# A Nanobody on a HicB-like Antitoxin Domain

The target is the HicB-like antitoxin of toxin-antitoxin system domain-containing protein.

Target sequence: MAKYTIILEPNDPQEGYTIRVPALPGCVTYGRTKKEALARAKEAIEGFIEGLEKAGEPVPEEITPVEMDTVTV

Starting nanobody, numbered sequentially along the chain: QVQLVESGGGLVQAGASLRLSCAASGSISDVDIITQGWYRQAPGKQRELVAAIDSFNDIPNYADSVKGRFTISRDRAKNMVYLQMNSLKPEDTAVYYCNFFLYSRGKFSLSWGQGTQVTVSS

Predicted complex (target, then binder):
């Protein structure tokens, strides 16, 4: 079962979230709420993968999980 | 339904520049363009991402091998995407494909062009 890390970025000052998928650098989508954005991300990833497969292209996979951290300065 | 046509390829010497263009035609009125990008495929190799730009934030993303040399840009009004390729090297020789990631009628899809050949001789 393949998993892909997504990044949700709030569209401040606008409403909603933009979603990027680091392993699929063209796969982007938008949702008004976090829940909607997560659902849209699944659809976008599936459509992007199907598009790569139809073109005969390899589908990138996440081998090593992406990590997030913070640093106080 | 969306058809993409690349142009601007050719044979050049190492160190030269080329500008690739990609135009969308067909029925685009009910289609949201999410990202526009360029991929390339050298003989005997897999197709690889060169550059992409999203329509929400206009943030470009580049392959490490082309950073500082290639620039992606677009014309939102004409639904065109461009790739300015400077300081070309023989290893940039490939067929270059544009693609659009689209959303239409509840469905995401990728649309690809037919490709344009870029050949860089030493």
């Amino acid at each position: 079962m393949a998993k892909y890390t997504i990044i949700l970025e709030p569209n401040d000052p606008q409403e909603g979230y933009t979603i990027r998928v680091p392993a699929l650098p063209g796969c982007v989508t938008y949702g008004r709420t976090k829940k909607e954005a997560l659902a849209r991300a699944k659809e976008a990833i599936e459509g992007f993968i199907e598009g790569l497969e139809k073109a005969g292209e390899p589908v990138p996979e996440e081998i090593t999980p992406v990590e997030m951290d913070t640093v106080t300065v | 339904q969306v058809q993409l046509v690349e142009s601007g390829g050719g044979l050049v010497q190492a160190g030269a520049s080329l500008r690739l263009s990609c135009a969308a035609s067909g029925s685009i009125s009910d289609v949201d363009i999410i990202t526009q990008g360029w991929y390339r495929q050298a003989p005997g190799k897999q197709r690889e991402l060169v550059a992409a730009i999203d329509s929400f934030n206009d943030i470009p993303n580049y392959a490490d091998s082309v950073k500082g040399r290639f620039t992606i840009s677009r014309d939102r009004a004409k639904n065109m995407v461009y790739l300015q390729m400077n300081s070309l090297k023989p290893e940039d020789t490939a067929v270059y494909y544009c693609n659009f990631f689209l959303y239409s009628r509840g469905k995401f899809s990728l649309s690809w062009g037919q490709g344009t050949q870029v050949t860089v001789s030493s």

Structures and binding effects alike are computed here, not measured; they are plausible, but they remain predictions.

## 1. Phe101 to Tyr

Consider Phe101 to Tyr, set against the starting design, the first incumbent. It is predicted to weaken binding to the target. Phe101 lies in CDR3 and packs against target Cys27, Ala44 and Phe48. The model does not place the mutant reliably enough to read its new contacts. A likely reason for the loss is polarity: tyrosine brings a hydroxyl into largely nonpolar surroundings. Phe101 stays.

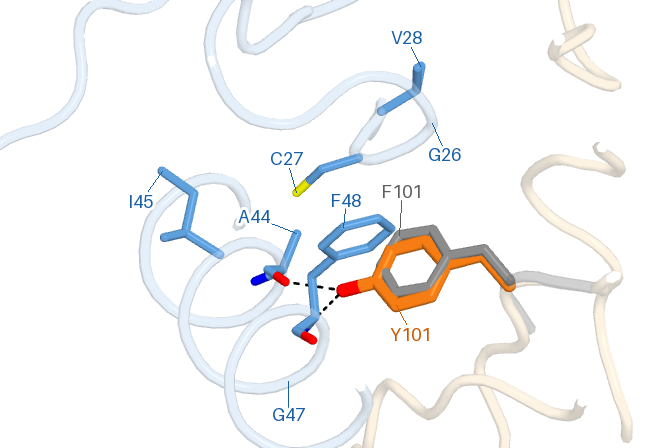
Close-up of Phe101 to Tyr, with the old side chain in gray, the new one in orange and target residues, including Cys27, Ala44 and Phe48, in blue. Only one of the repeated predictions is pictured each time, with dashes for its possible hydrogen bonds; the description keeps to bonds found in a majority of the models.

## 2. Phe56 to Gln

Against the target, Phe56 to Gln makes for a binder of essentially unchanged predicted strength. In CDR2 of the incumbent, Phe56 packs on target Val28, Thr29 and Tyr30; the glutamine keeps only Tyr30. Losing two contacts at no predicted cost suggests that the large nonpolar ring earns little here. The replacement is not carried forward.

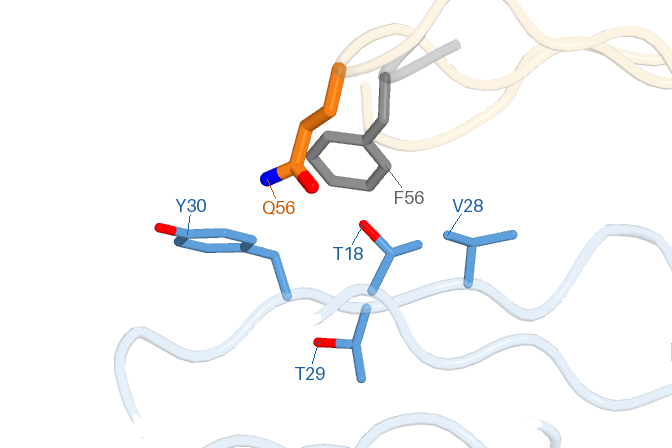
Close-up of Phe56 to Gln, with target Thr18, Val28, Thr29 and Tyr30.

## 3. Phe108 to Tyr

What Phe108 to Tyr does to predicted binding, relative to the incumbent, is essentially nothing. Phe108, in CDR3, packs on target Thr29, Glu43 and Ala44. Tyrosine keeps all three and adds hydrogen bonds to target Thr29 and Arg40, as its hydroxyl allows. Elsewhere, binder Asn57 gains a hydrogen bond to target Thr18 and Lys107 a salt bridge with Glu50, while Tyr103 loses its packing on Arg40. The contacts alone do not explain why these gains count for so little. Phe108 stays for now.

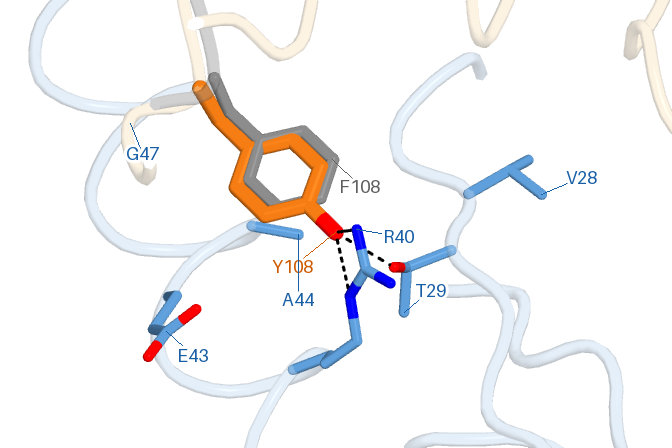
Close-up of Phe108 to Tyr, with target residues including Thr29, Arg40, Glu43 and Ala44.

## 4. Leu110 to Phe

The Leu110 to Phe mutant should bind the target less tightly than the incumbent, by prediction. Leu110 sits in CDR3 against target Phe48, Gly51 and Leu52, and phenylalanine touches the same three residues. The one recorded loss is nearby, where binder Phe108 no longer packs on target Thr29. The larger aromatic ring may simply suit this site less well than leucine. The incumbent keeps Leu110.

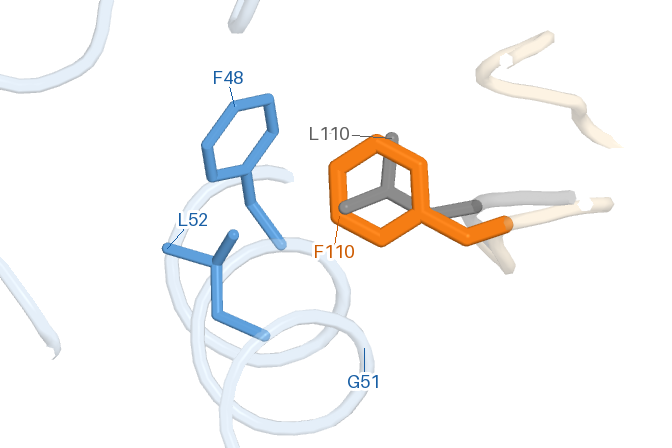
Close-up of Leu110 to Phe, with target Phe48, Gly51 and Leu52.

## 5. Thr35 to Ser

Next comes Thr35 to Ser. It is predicted to improve binding to the target. Thr35, in CDR1, hydrogen-bonds to the backbone of target Gly26 and packs on Gly26 and Val28. Serine retains the hydrogen bond and the Gly26 contact but gives up Val28. Elsewhere, binder Trp112 gains a hydrogen bond to the backbone of target Gly51. Serine may suit the site because it is smaller yet keeps the hydroxyl. The mutant becomes the incumbent.

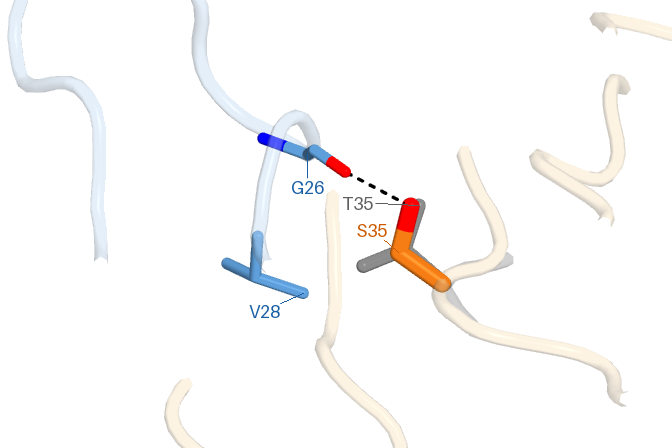
Close-up of Thr35 to Ser, with target Gly26 and Val28.

## 6. Phe101 to Gly

Against the target, Phe101 to Gly makes for a much worse binder in the predictions. The phenylalanine again packs on target Cys27, Ala44 and Phe48 in the incumbent, and the mutant's own arrangement is too uncertain to describe. Glycine has no side chain to fill this nonpolar site, which probably accounts for a larger loss than tyrosine causes. The incumbent stands.

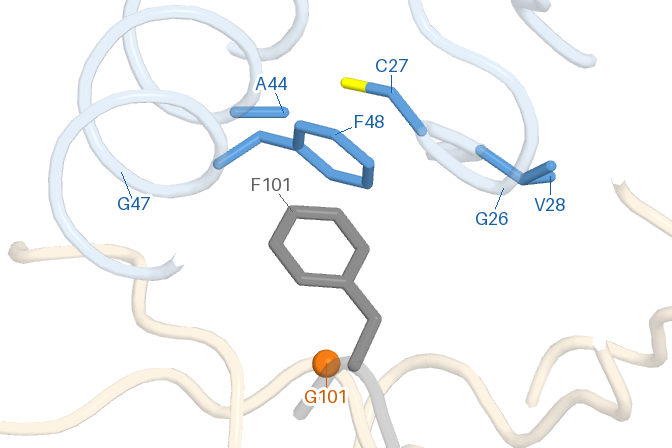
Close-up of Phe101 to Gly, with target residues including Cys27, Ala44 and Phe48.

## 7. Lys107 to Arg

Relative to the incumbent, Lys107 to Arg has essentially no predicted effect on binding. Lys107 belongs to CDR3 but makes no lasting contact with the target, and neither does the arginine. Both side chains are long and positively charged, so a neutral result is unsurprising. The replacement is set aside.

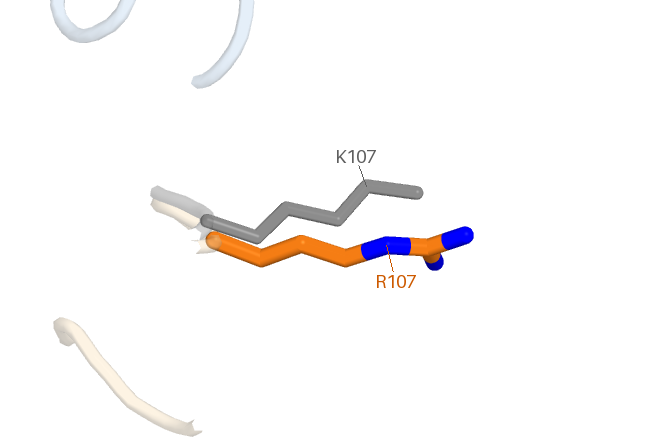
Close-up of Lys107 to Arg, where no target residue is close enough to be drawn.

## 8. Ser29 to Asp, Asp54 to Glu, Phe56 to Glu, Phe108 to Tyr

The mutant with Ser29 to Asp, Asp54 to Glu, Phe56 to Glu and Phe108 to Tyr should bind the target more tightly than the incumbent, by prediction. In CDR1, residue 29 makes no steady contact before or after. In CDR2, Asp54 packs only on target Val28, whereas Glu54 also packs on Arg20 and forms a salt bridge with it. Phe56 gives up Val28, Thr29 and Tyr30, and Glu56 finds no steady replacement. In CDR3, Tyr108 keeps Glu43 and Ala44 and adds hydrogen bonds to Thr29 and Arg40.

The new pairing of opposite charges at Arg20 may help, but the four replacements arrive together and the gain cannot be divided among them. All four pass into the new incumbent.

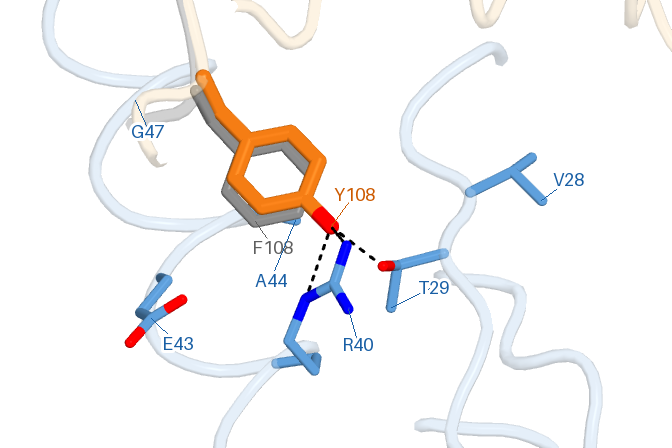
Close-up of Phe108 to Tyr, with target residues including Thr29, Arg40, Glu43 and Ala44.

## 9. Glu54 to Asp

Take Glu54 to Asp on its own. It is predicted to weaken binding to the target. Glu54 packs on target Arg20 and Val28 and forms a salt bridge with Arg20; aspartate keeps only Val28. The charge is the same but the side chain is shorter, which probably explains the lost salt bridge. Glu54 remains in the incumbent.

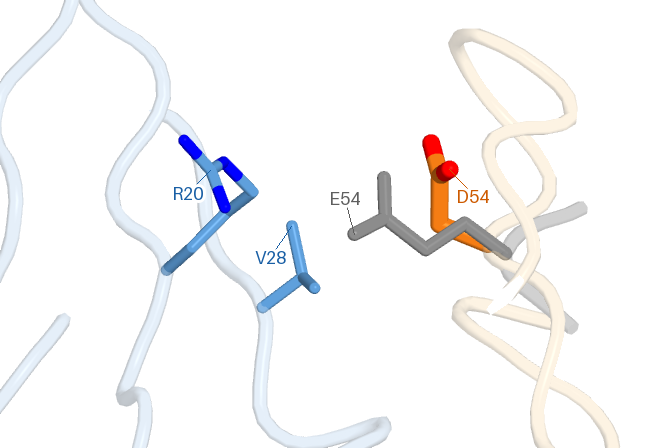
Close-up of Glu54 to Asp, with target Arg20 and Val28.

## 10. Ser35 to Tyr, Ala52 to Phe, Asn61 to Leu, Tyr108 to Met

Against the target, Ser35 to Tyr, Ala52 to Phe, Asn61 to Leu and Tyr108 to Met together make for a much worse binder, by prediction. In the incumbent, Ser35 hydrogen-bonds to the backbone of target Gly26 and packs on it, while Ala52 and Asn61 in CDR2 both pack on Pro25. Tyr108 hydrogen-bonds to Thr29 and Arg40 and packs on Glu43 and Ala44. None of the new side chains can be placed with confidence. Two small residues becoming bulky aromatics may cause crowding, though no single replacement can be blamed. The incumbent is unchanged.

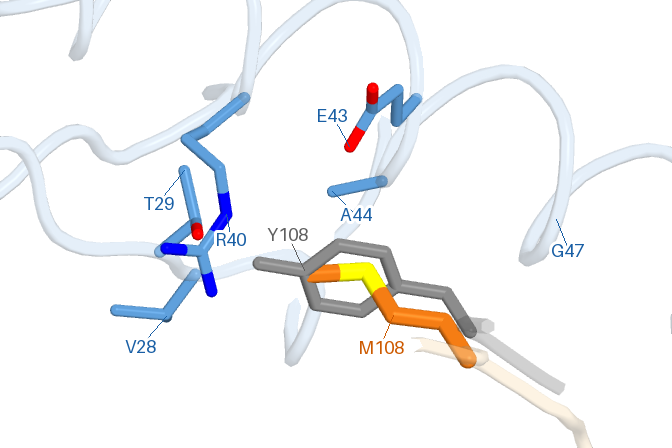
Close-up of Tyr108 to Met, with the mutant laid onto the earlier design's pose and target residues including Thr29, Arg40, Glu43 and Ala44.

## 11. Leu110 to Ile

What Leu110 to Ile does to predicted binding is essentially nothing relative to the incumbent. Isoleucine keeps the packing on target Phe48, Gly51 and Leu52, and binder Tyr39 gains a contact with Glu57. The two side chains are equally nonpolar and alike in size, which fits the neutral result. Leu110 is retained.

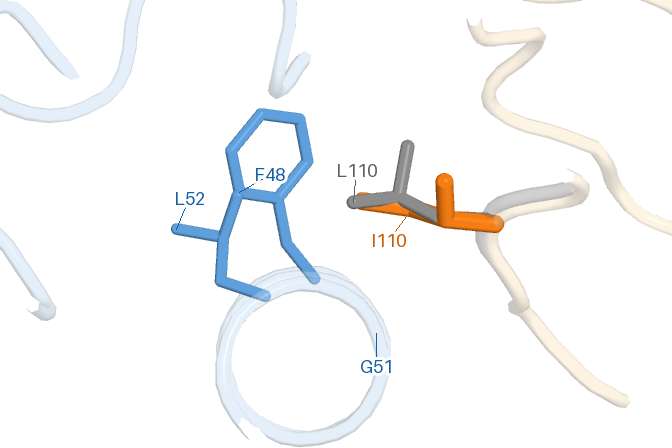
Close-up of Leu110 to Ile, with target Phe48, Gly51 and Leu52.

## 12. Ser35 to His, Asn57 to Tyr, Tyr108 to Asn, Leu110 to Met

The mutant with Ser35 to His, Asn57 to Tyr, Tyr108 to Asn and Leu110 to Met should bind the target far less tightly than the incumbent, by prediction. Ser35 supplies the hydrogen bond to Gly26, and Asn57, in CDR2, only grazes Arg20. Tyr108 bonds to Thr29 and Arg40 and packs on Glu43 and Ala44; Leu110 covers Phe48, Gly51 and Leu52. The mutant's contacts cannot be read reliably. Replacing Tyr108 removes an aromatic ring, a possible contributor, but the loss belongs to the group. None of the four is kept.

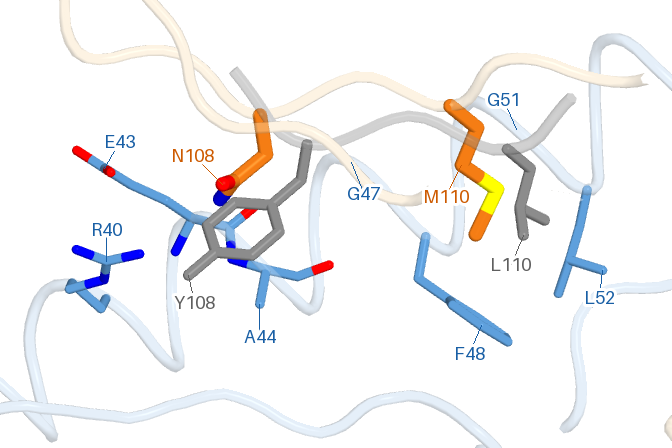
Close-up of Tyr108 to Asn and Leu110 to Met, with target residues including Arg40, Glu43, Phe48 and Leu52.

## 13. Glu54 to Leu

Now Glu54 to Leu. It is predicted to weaken binding to the target severely. Leucine still packs on target Val28 but loses both the packing and the salt bridge with Arg20. Binder Tyr39 also loses its contact with Leu52. An uncharged side chain cannot pair with arginine, the likeliest reason for a drop larger than aspartate's. Glu54 stays.

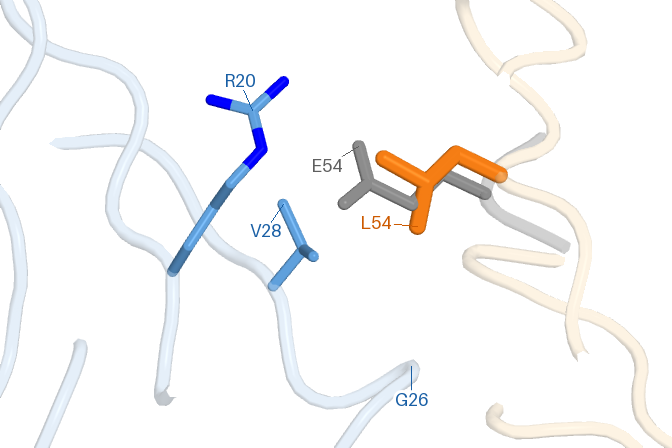
Close-up of Glu54 to Leu, with target Arg20, Gly26 and Val28.

## 14. Ile34 to Leu

Against the target, Ile34 to Leu makes for a better binder, according to the predictions. Ile34, in CDR1, packs on target Val28, whereas leucine makes only marginal contact with it. Both residues are nonpolar and similar in size, and the contacts do not explain the gain. The mutant becomes the incumbent.

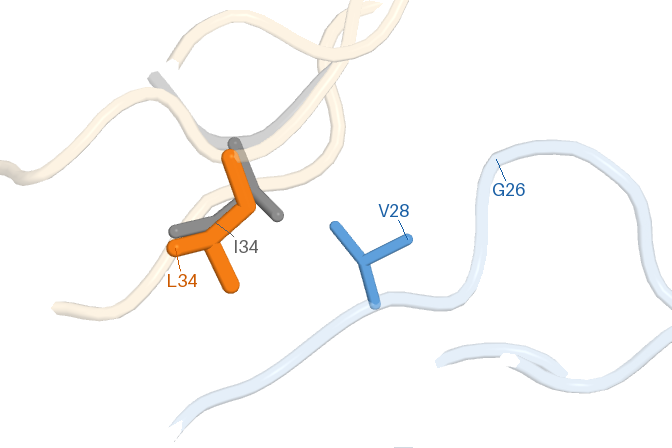
Close-up of Ile34 to Leu, with target Gly26 and Val28.

## 15. Ile28 to Leu, Leu34 to Met, Glu54 to Asp, Tyr108 to Phe

Together, Ile28 to Leu, Leu34 to Met, Glu54 to Asp and Tyr108 to Phe are predicted to reduce binding relative to the incumbent. Residue 28, in CDR1, has no steady contact either way. Met34 trades the slight touch on target Val28 for packing on Thr29. Asp54 this time keeps the salt bridge with Arg20 and the Val28 contact, but not the packing on Arg20. Phe108 keeps Thr29, Glu43 and Ala44 but, lacking a hydroxyl, loses the incumbent's hydrogen bond to Thr29. That loss may matter, though the shares cannot be separated. The incumbent holds.

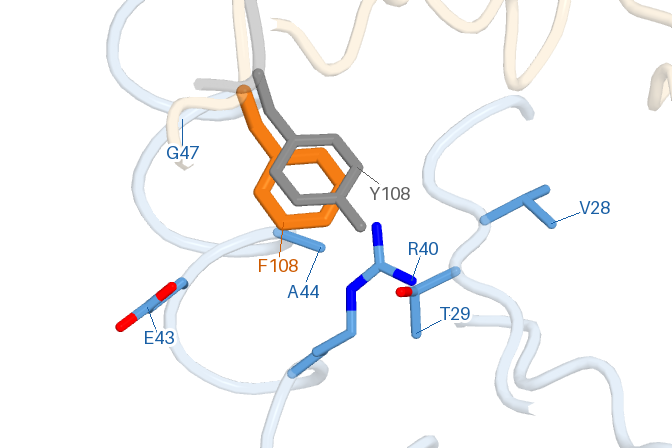
Close-up of Tyr108 to Phe, with target residues including Thr29, Arg40, Glu43 and Ala44.

## 16. Lys107 to Arg

In the current incumbent, the Lys107 to Arg mutant should bind the target about as well as its parent, by prediction. Lysine has no steady contact; arginine now forms a salt bridge with target Glu50. The positive charge is the same in both, which may be why the extra contact brings no predicted gain. Lys107 is kept.

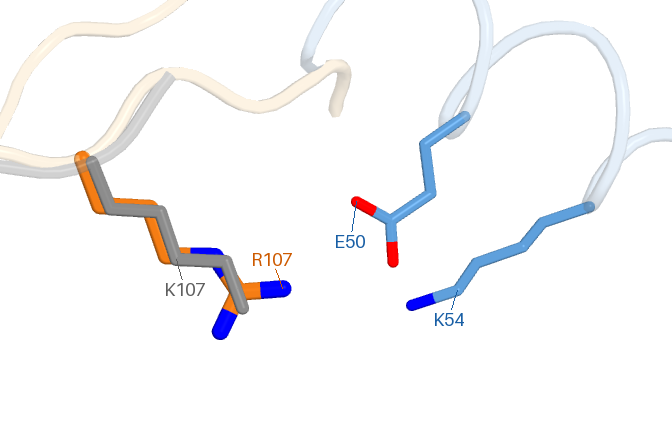
Close-up of Lys107 to Arg, with target Glu50 and Lys54.

## 17. Glu54 to Gln, Tyr103 to Thr, Tyr108 to Phe, Leu110 to Tyr

The combination of Glu54 to Gln, Tyr103 to Thr, Tyr108 to Phe and Leu110 to Tyr is predicted to weaken binding to the target severely. In the incumbent, Glu54 pairs with target Arg20, Tyr103 in CDR3 brushes Arg40, Tyr108 bonds to Thr29, and Leu110 packs on Phe48, Gly51 and Leu52. The new contacts are too uncertain to report. Glutamine lacks the charge to pair with Arg20, a plausible part of the loss, but nothing here isolates it. The incumbent remains.

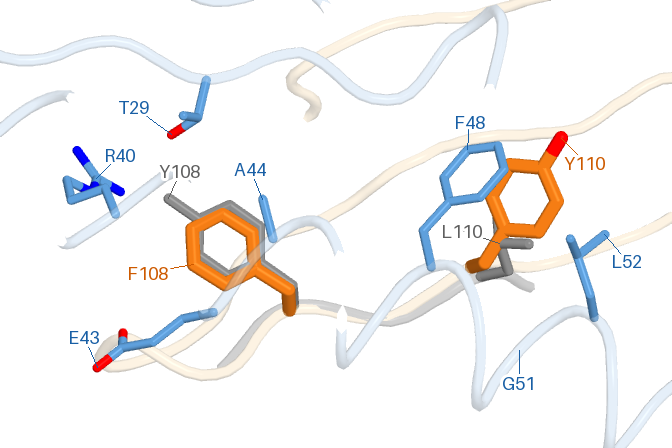
Close-up of Tyr108 to Phe and Leu110 to Tyr, with target residues including Thr29, Arg40, Phe48 and Leu52.

## 18. Tyr108 to Arg

Against the target, Tyr108 to Arg makes for a much worse binder, by prediction. Arginine keeps the hydrogen bond to target Thr29 and the packing on Thr29, Glu43 and Ala44. It even adds a salt bridge with Glu43 and a hydrogen bond from its own backbone to that residue. However, it also lies close to target Arg40, and repulsion between like charges may outweigh the gains. Tyr108 stays.

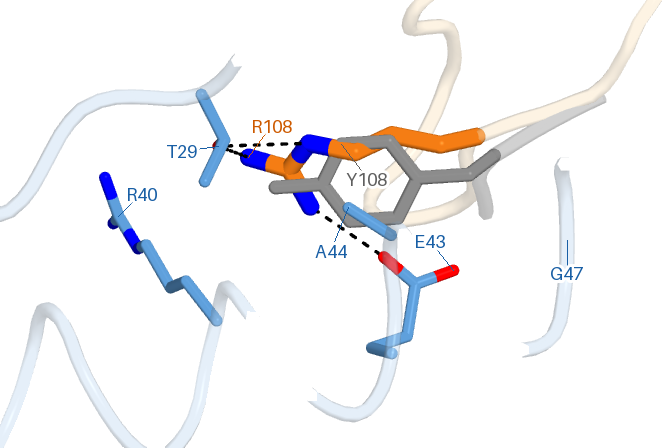
Close-up of Tyr108 to Arg, with target residues including Thr29, Arg40, Glu43 and Ala44.

## The final design

The overall best is the Ile34 to Leu mutant, which also carries Asp29, Ser35, Glu54, Glu56 and Tyr108. It is predicted to bind far better than the starting design, with moderate confidence in its modelled interface.

Final nanobody: QVQLVESGGGLVQAGASLRLSCAASGSIDDVDILSQGWYRQAPGKQRELVAAIESENDIPNYADSVKGRFTISRDRAKNMVYLQMNSLKPEDTAVYYCNFFLYSRGKYSLSWGQGTQVTVSS

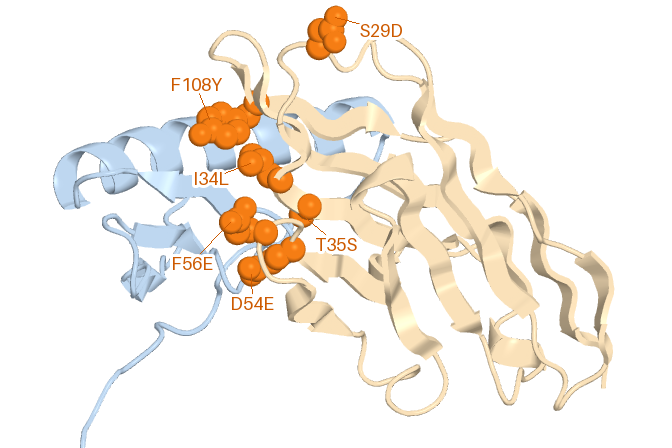
The whole final complex, with the target in pale blue, the binder in pale orange and the side chains that differ from the start as orange spheres.

## What this target wants from a binder

The predictions favor a nonpolar CDR3 core. Position 101 wants phenylalanine against target Cys27, Ala44 and Phe48; tyrosine is worse and glycine far worse. Position 110 wants a branched nonpolar side chain against Phe48, Gly51 and Leu52: leucine and isoleucine serve equally, while phenylalanine does not.

Position 54 favors glutamate, long enough and negatively charged to pair with Arg20. Aspartate costs binding and leucine costs far more. At position 108, tyrosine is a sound choice beside Thr29, though its advantage over phenylalanine is unproven: the single swap is neutral in the starting design. Arginine there is best avoided, with Arg40 so near.

At position 35, serine is preferred to threonine, keeping the hydrogen bond to Gly26 in a smaller side chain. Leucine is favored over isoleucine at position 34, for reasons the contacts leave open. Position 56 does not need its phenylalanine, and lysine and arginine are interchangeable at 107. The benefit of Asp29 and Glu56 is untested apart from their group.

Arg47, paired with target Glu57, and Leu49, packed on Pro25, persist from start to finish but are never varied, so their importance is only presumed. Above all, more contacts do not guarantee tighter predicted binding; size, polarity and charge must suit the site.